# Nanobody replacements at a strand-and-helix site on a GntR-type protein

A surface that mixes exposed backbone, nonpolar side chains and acidic loops poses a compound chemical problem: a binder must cover the nonpolar groups while compensating the polar ones for the water they lose. Here that surface belongs to a bacterial HTH gntR-type domain-containing protein, and the binder is a nanobody (VHH).

Target sequence: MSGNRKAPIYVQLAETIKGRILRNEYRTGELISSAKDIEKEFEVSAITVRKATNILVQEGYLSSKQGIGTRVTRRPDDLAELKLSGNFWDWVDSALTRHLKPETHILEIVTVPCPKRIGELLKIKDDELIWRMKRVRKINGQPASFIVNHASLNLMAGVSEKHFSKQSFLNVFRDHCGVKLSGVEQSVWATVADIDISKKLEVDFGDPVFLVENTYLDSSQNPVEVSCFYFRGDKYVYKTKISF

Starting nanobody: DVQLVESGGGLVQPGGSLRLSCAASGRTFDIFLMGWFRQAPGKAREFVVAILVDISAGDAVSLEGRFTISRDNAKNTVYLQINSLRPEDTAVYYCASYDADSLGGRYRYNEADYWGQGTLVTVSS

Predicted structure:
Amino acid sequence: MSGNRKAPIYVQLAETIKGRILRNEYRTGELISSAKDIEKEFEVSAITVRKATNILVQEGYLSSKQGIGTRVTRRPDDLAELKLSGNFWDWVDSALTRHLKPETHILEIVTVPCPKRIGELLKIKDDELIWRMKRVRKINGQPASFIVNHASLNLMAGVSEKHFSKQSFLNVFRDHCGVKLSGVEQSVWATVADIDISKKLEVDFGDPVFLVENTYLDSSQNPVEVSCFYFRGDKYVYKTKISF
Amino acid sequence: DVQLVESGGGLVQPGGSLRLSCAASGRTFDIFLMGWFRQAPGKAREFVVAILVDISAGDAVSLEGRFTISRDNAKNTVYLQINSLRPEDTAVYYCASYDADSLGGRYRYNEADYWGQGTLVTVSS
């Protein structure tokens, strides 16, 4: 293995333990394996284990108490569930979010040349002008998602920012644009926060985020709107149930 | 016919700000979009931003970054606020308008129906 192309061993170990926490191999409040057990399992020094566990303490996954051990302080079931089934109308549906009043802050509503990716999804040429809205959704005063909506200008005629202060985007779309939605083509991407996303979500550059790209279809299966949701990877888990 | 008159250009130092105005007159009822283009010396005219002209729309919409577009529907006027000006922002800024297209509803940015005379923005080096 090339040492120059890999993270240090203690970083690799930290990510391994973090992965175990995220997969519920250790539960919240549970002690992880002892430092000596970790040394044996991974064939690493005590210093390496200490460095790895300190990273996870600083990131809020672990806490240590002398004489007791190291406990898990955060696990995936503390994450807000992202439900995208049924009538998902600009909203994360979870038990946590139902107790917390979300805030939506509109950053812009503008007309721009159609971005290439959006044009491919909407079947619109890239010299064509398109409607774009950007929003940040906050939960308890903290940014939770950054949202970019694209739709044709004709579809958005007669719609203004005041409509979005009172209704969800898809309700505005249905009630004021005259479109009967029949489906969504959804792509989910793992990514990291770039400079712009990190400012919008108030996370560090390079922090994990995921992108949910929804192309909404009308009753004739024509694409009518593309919603791009950037979610903090440390606050949300994508969850679905598939029946056979 | 629609007439578009730009104003607010001038000489500015780097890091400064300008607010450009475009007042529409004439057959303004037919206007669907208003927007801004710019043309730097020796370059093609490029699209900057546009906004829907709708009687129910709000007065201001911020564009992320250094540019903010806003509208006053009562005056049929759009504004372009340019912050943190750089020498490469030196250009003639043109206002453009697009009439509602009752036949098809497709708007190509380089096919605006009406153009203003332009207003010069010079950012000193």

All structures and effects on binding described here come from computation, not experiment. Numbering is sequential along each chain and follows no antibody scheme. Each step is compared with the parent sequence, the best design up to that point.

In the starting model, nanobody framework residues lie along the target strand from L107 to P113. Binder F32, L33 and L52 gather around target helix residue L153, while CDR3 follows target D127, E128 and L129.

## CDR2 and CDR3 along the strands and acidic loop

The first step, A50Y/G105L, underperforms the starting sequence in silico by a wide margin and is discarded. In the parent, binder A50 rests against target T111 and pairs with its backbone, and the backbone of binder G105 hydrogen-bonds to target N154. Added bulk may disturb either close approach, but the variant cannot be placed reliably, so the cause is unresolved.

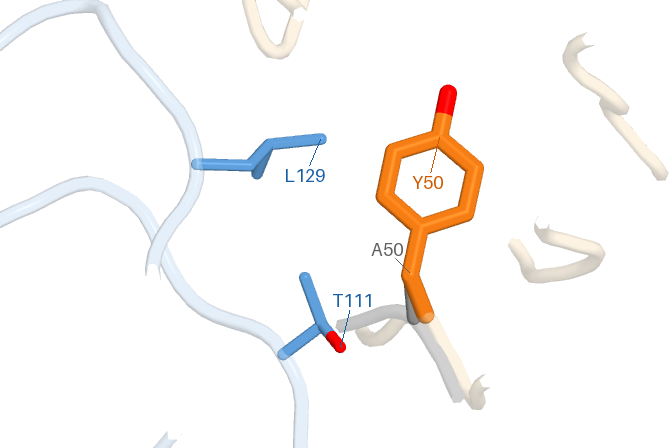
A50Y beside target T111 and L129, with the old side chain gray, the new one orange and target residues blue. In every panel, a dashed line is a polar contact in that particular model; the description keeps to bonds found in a majority of the models.

A57F/R106W also underperforms severely and is dropped. Binder A57 only grazes target E161, whereas binder R106 lies against target E128 and forms a salt bridge with it. Tryptophan cannot supply that charge pairing, which is a plausible cost, although no dependable binding geometry emerges and A57F may contribute.

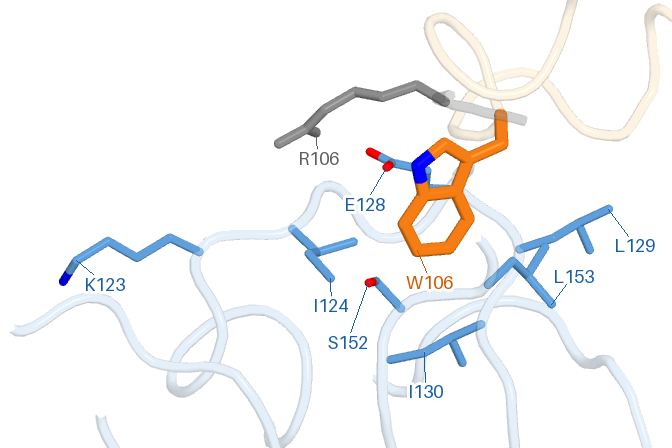
R106W, with the variant laid onto the earlier design's pose, among target residues including E128, L129 and L153.

With I51V/Y107W, the nanobody outperforms its parent in silico, and both replacements carry forward. Binder position 51 remains marginal to target I109 and T111. In CDR3, W107 keeps the tyrosine's backbone hydrogen bond to target L129 and its contact with L153, and adds packing against L129 and N154. The broader indole ring probably accounts for the gain by spanning strand and helix, though it is not tested alone.

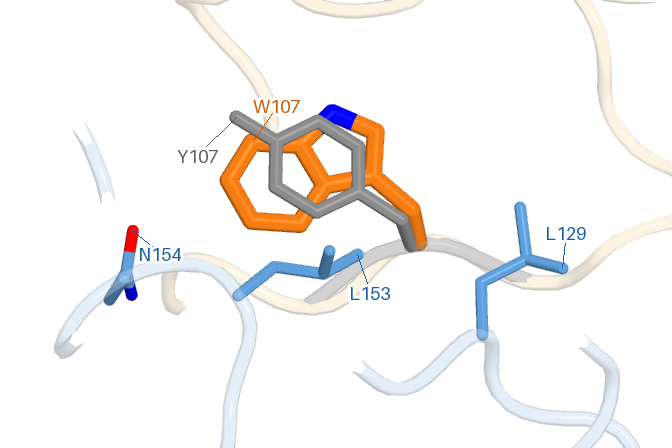
Y107W with target L129, L153 and N154.

The next step, I55Y/Y109L, performs on a par with the parent sequence, which is retained. Binder I55 brushes target I109, and tyrosine there finds no lasting partner. Binder L109 keeps the contact with target P113 and the backbone hydrogen bond to D127, but gives up the ring's packing against D127 and L129. That extra packing appears dispensable.

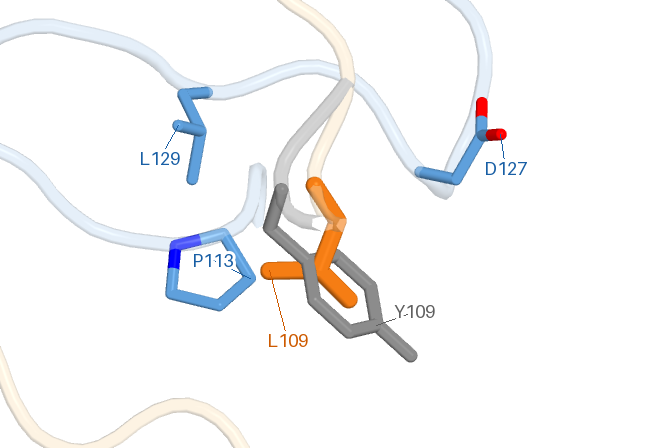
Y109L with target P113, D127 and L129.

## CDR1 and CDR2 around the target helix

F32L/L52Y/G105I underperforms heavily in silico and is not kept. The parent covers target L153 with binder F32 and L52, reaches target A157 through F32, and bonds to target N154 through the G105 backbone. All three replacements thus alter shapes facing the same helical region. The variant has no trustworthy modelled placement, and their effects cannot be separated.

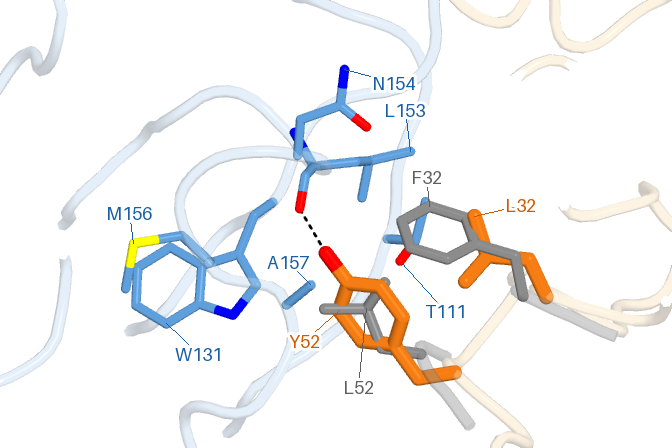
L52Y and F32L among target residues including W131, L153 and A157.

A large drop likewise follows F32Y/S56W/R106W, leaving the parent in place. The step adds a hydroxyl to the ring facing nonpolar target L153 and A157, enlarges a serine that skims target S160 and K162, and again removes the charge paired with target E128. The predicted complex is too uncertain to assign new contacts. Both variants containing R106W fare poorly, which suggests, without isolating it, a role for the salt bridge.

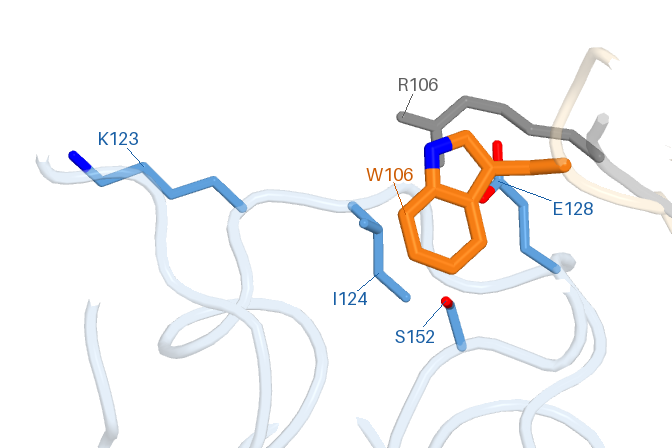
R106W near target K123, I124, E128 and S152.

F32W/D59H substantially underperforms the parent sequence and is set aside. Binder W32 still meets target A157 but loses the phenylalanine's contact with L153. Binder H59 has no persistent target contact, whereas D59 sits near the like-charged target E161. Since relieving that repulsion should do little harm, poorer coverage of L153 is the likelier cause.

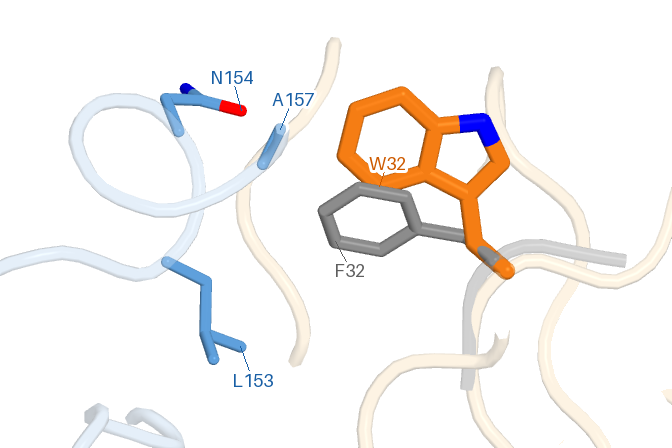
F32W with target L153, N154 and A157.

## The L129–L153 surface and its rim

D54S/Y109L roughly matches the parent in silico, so neither replacement is adopted at this step. Binder D54 lies at the fringe of target G158 and S160, while the smaller, neutral serine hydrogen-bonds to the backbone of target A157. Binder L109 again retains its contact with target P113 and its backbone bond to D127 while shedding other packing. Because both Y109L variants leave the result level, the serine's new bond seems to add little.

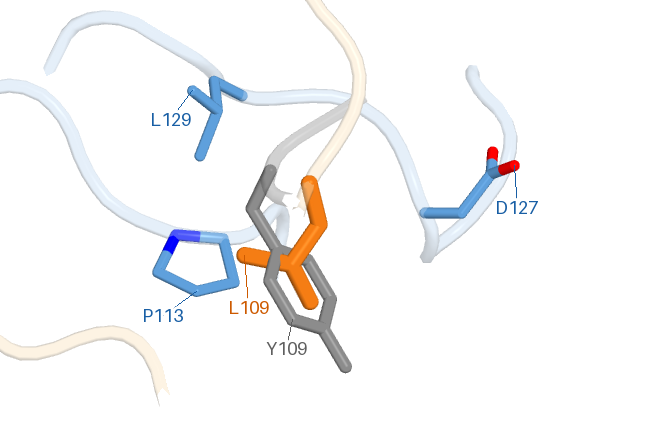
Y109L beside target P113, D127 and L129.

The combination L52I/D54S/Y98W outperforms the parent sequence in silico and succeeds it. Binder I52 still contacts target L153, and W98 in CDR3 sits against target L129 as the tyrosine does. Binder S54 only grazes target A157 in this model, and framework E64 gains a salt bridge to target K134. A better nonpolar fit from the branched isoleucine or the larger ring is plausible, but their partners are unchanged and no single replacement can be credited.

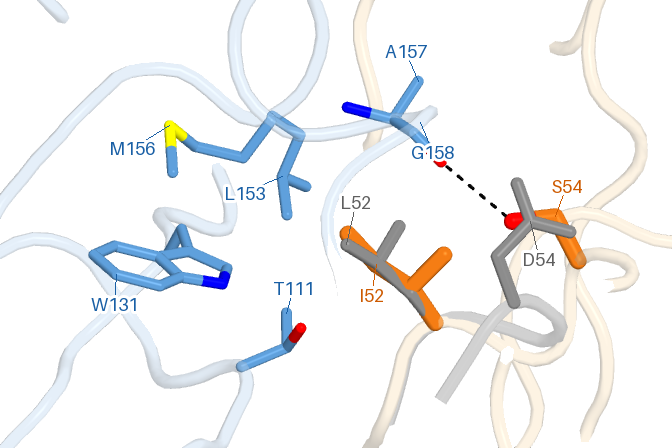
L52I and D54S among target residues including L153, A157 and G158.

Against this new parent, I52F/S56T underperforms and is rejected. Binder F52 reaches beyond target L153 to W131, M156 and A157, and binder position 56 shifts its faint contact from target G158 to S160. Elsewhere, binder E64 gains packing against target K200, but binder L33 loses its contact with target L153. The ring may displace its neighbour from the helix, so that touching more residues yields a poorer fit.

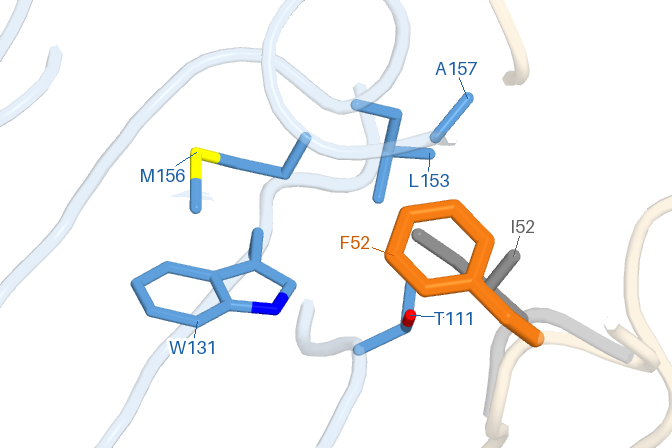
I52F with target T111, W131, L153, M156 and A157.

L33F/S56T underperforms by a large margin in silico and is also rejected. In CDR1, F33 keeps the leucine's contacts with target T111 and L153 and extends to L129, while binder T56 hydrogen-bonds to the backbone of target A157. Binder W107, however, no longer lies against target L129, suggesting that the two rings compete for that surface. S56T is common to this step and the previous one, so it may share responsibility for both losses.

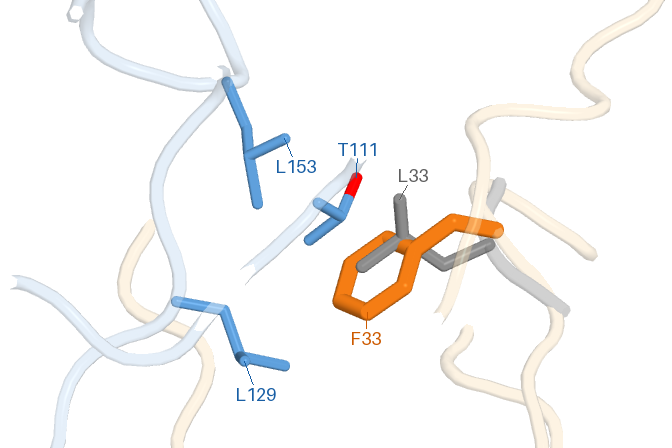
L33F with target T111, L129 and L153.

L33I/D101R outperforms in silico and becomes the parent sequence. Where binder L33 sits firmly against target T111 and L153, I33 only brushes L129 and L153. Binder position 101 in CDR3 has no stable target contact as either aspartate or arginine. The contacts do not explain the gain. Isoleucine might leave its neighbours more room, or the charge reversal might suit the acidic site at a distance.

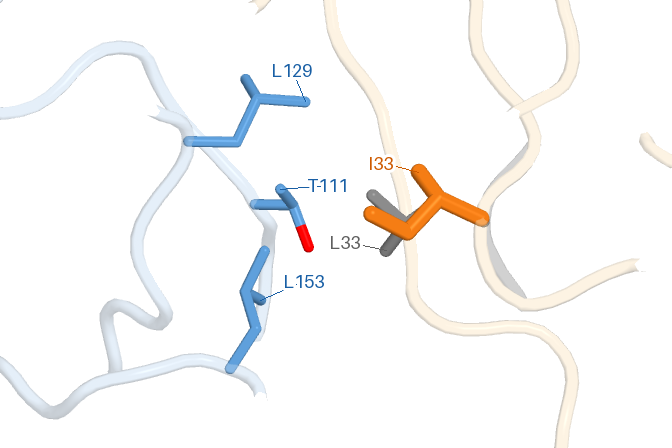
L33I with target T111, L129 and L153.

## The CDR3 backbone and the CDR2 periphery

G105H/Y109K leaves performance in silico essentially unchanged and is not carried forward. Binder H105 preserves the backbone hydrogen bond to target N154, so glycine is not strictly required, despite the earlier losses with variants carrying leucine or isoleucine there. Binder K109 retains the tyrosine's contacts with target P113, D127 and L129, including the backbone bond to D127. Its long aliphatic stem presumably stands in for the ring.

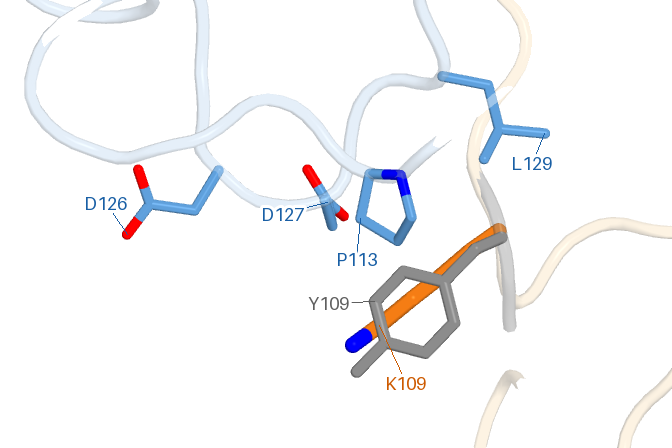
Y109K with target P113, D126, D127 and L129.

I55F/D59E performs about as well as the parent sequence, which stays. Neither isoleucine nor phenylalanine at binder position 55 engages the target consistently, and either acid at position 59 merely skirts target E161. The result is consistent with both side chains lying at the margin of the interface.

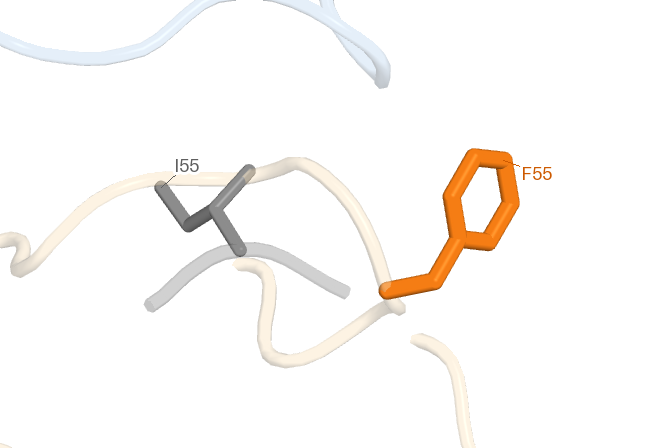
I55F, with the old binder laid onto the new pose and no target residue close enough to be drawn.

## The assembled interface

The best design carries L33I/I51V/L52I/D54S/Y98W/D101R/Y107W. It far outperforms the starting nanobody in silico, and its interface is predicted with confidence.

Final nanobody: DVQLVESGGGLVQPGGSLRLSCAASGRTFDIFIMGWFRQAPGKAREFVVAVIVSISAGDAVSLEGRFTISRDNAKNTVYLQINSLRPEDTAVYYCASWDARSLGGRWRYNEADYWGQGTLVTVSS

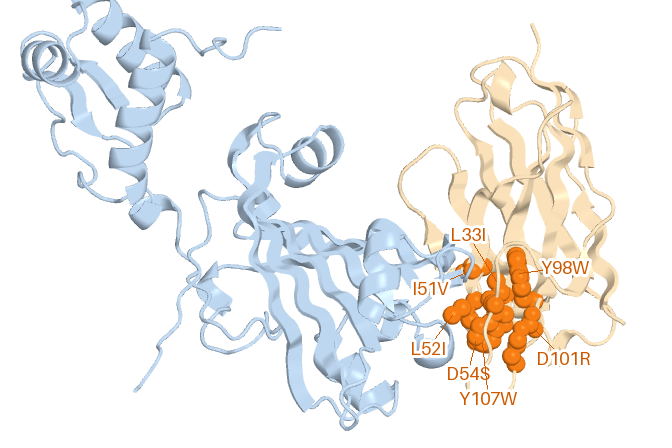
The whole final complex, with the target pale blue, the binder pale orange and side chains that differ from the start as orange spheres.

The predictions favor a binder that pairs with exposed target backbone and covers target L129 and L153 without crowding. Binder A50, L63, W107 and Y109 make backbone-to-backbone hydrogen bonds with target T111, L107, L129 and D127, respectively. The favored nonpolar cover combines phenylalanine at binder position 32, isoleucine at 52 and tryptophans at 98 and 107, with isoleucine close by at 33 and support from the unvaried framework residues F47 and V49. Around this core, binder R106, R108 and E64 complement the charges of target E128, D127 and K200, while binder S54 and the backbone at 105 hydrogen-bond to target A157 and N154.

Binder positions 55 and 109 appear tolerant, and 105 accepts histidine. Although every replacement is assessed alongside others, the predictions argue against exchanging F32, placing aromatic rings at 33, 50 or 52, putting leucine or isoleucine at 105, altering S56, or trading the charge of R106 for tryptophan. Near the target helix, they favor side chains that fit alongside their neighbours over those that simply reach more of the target.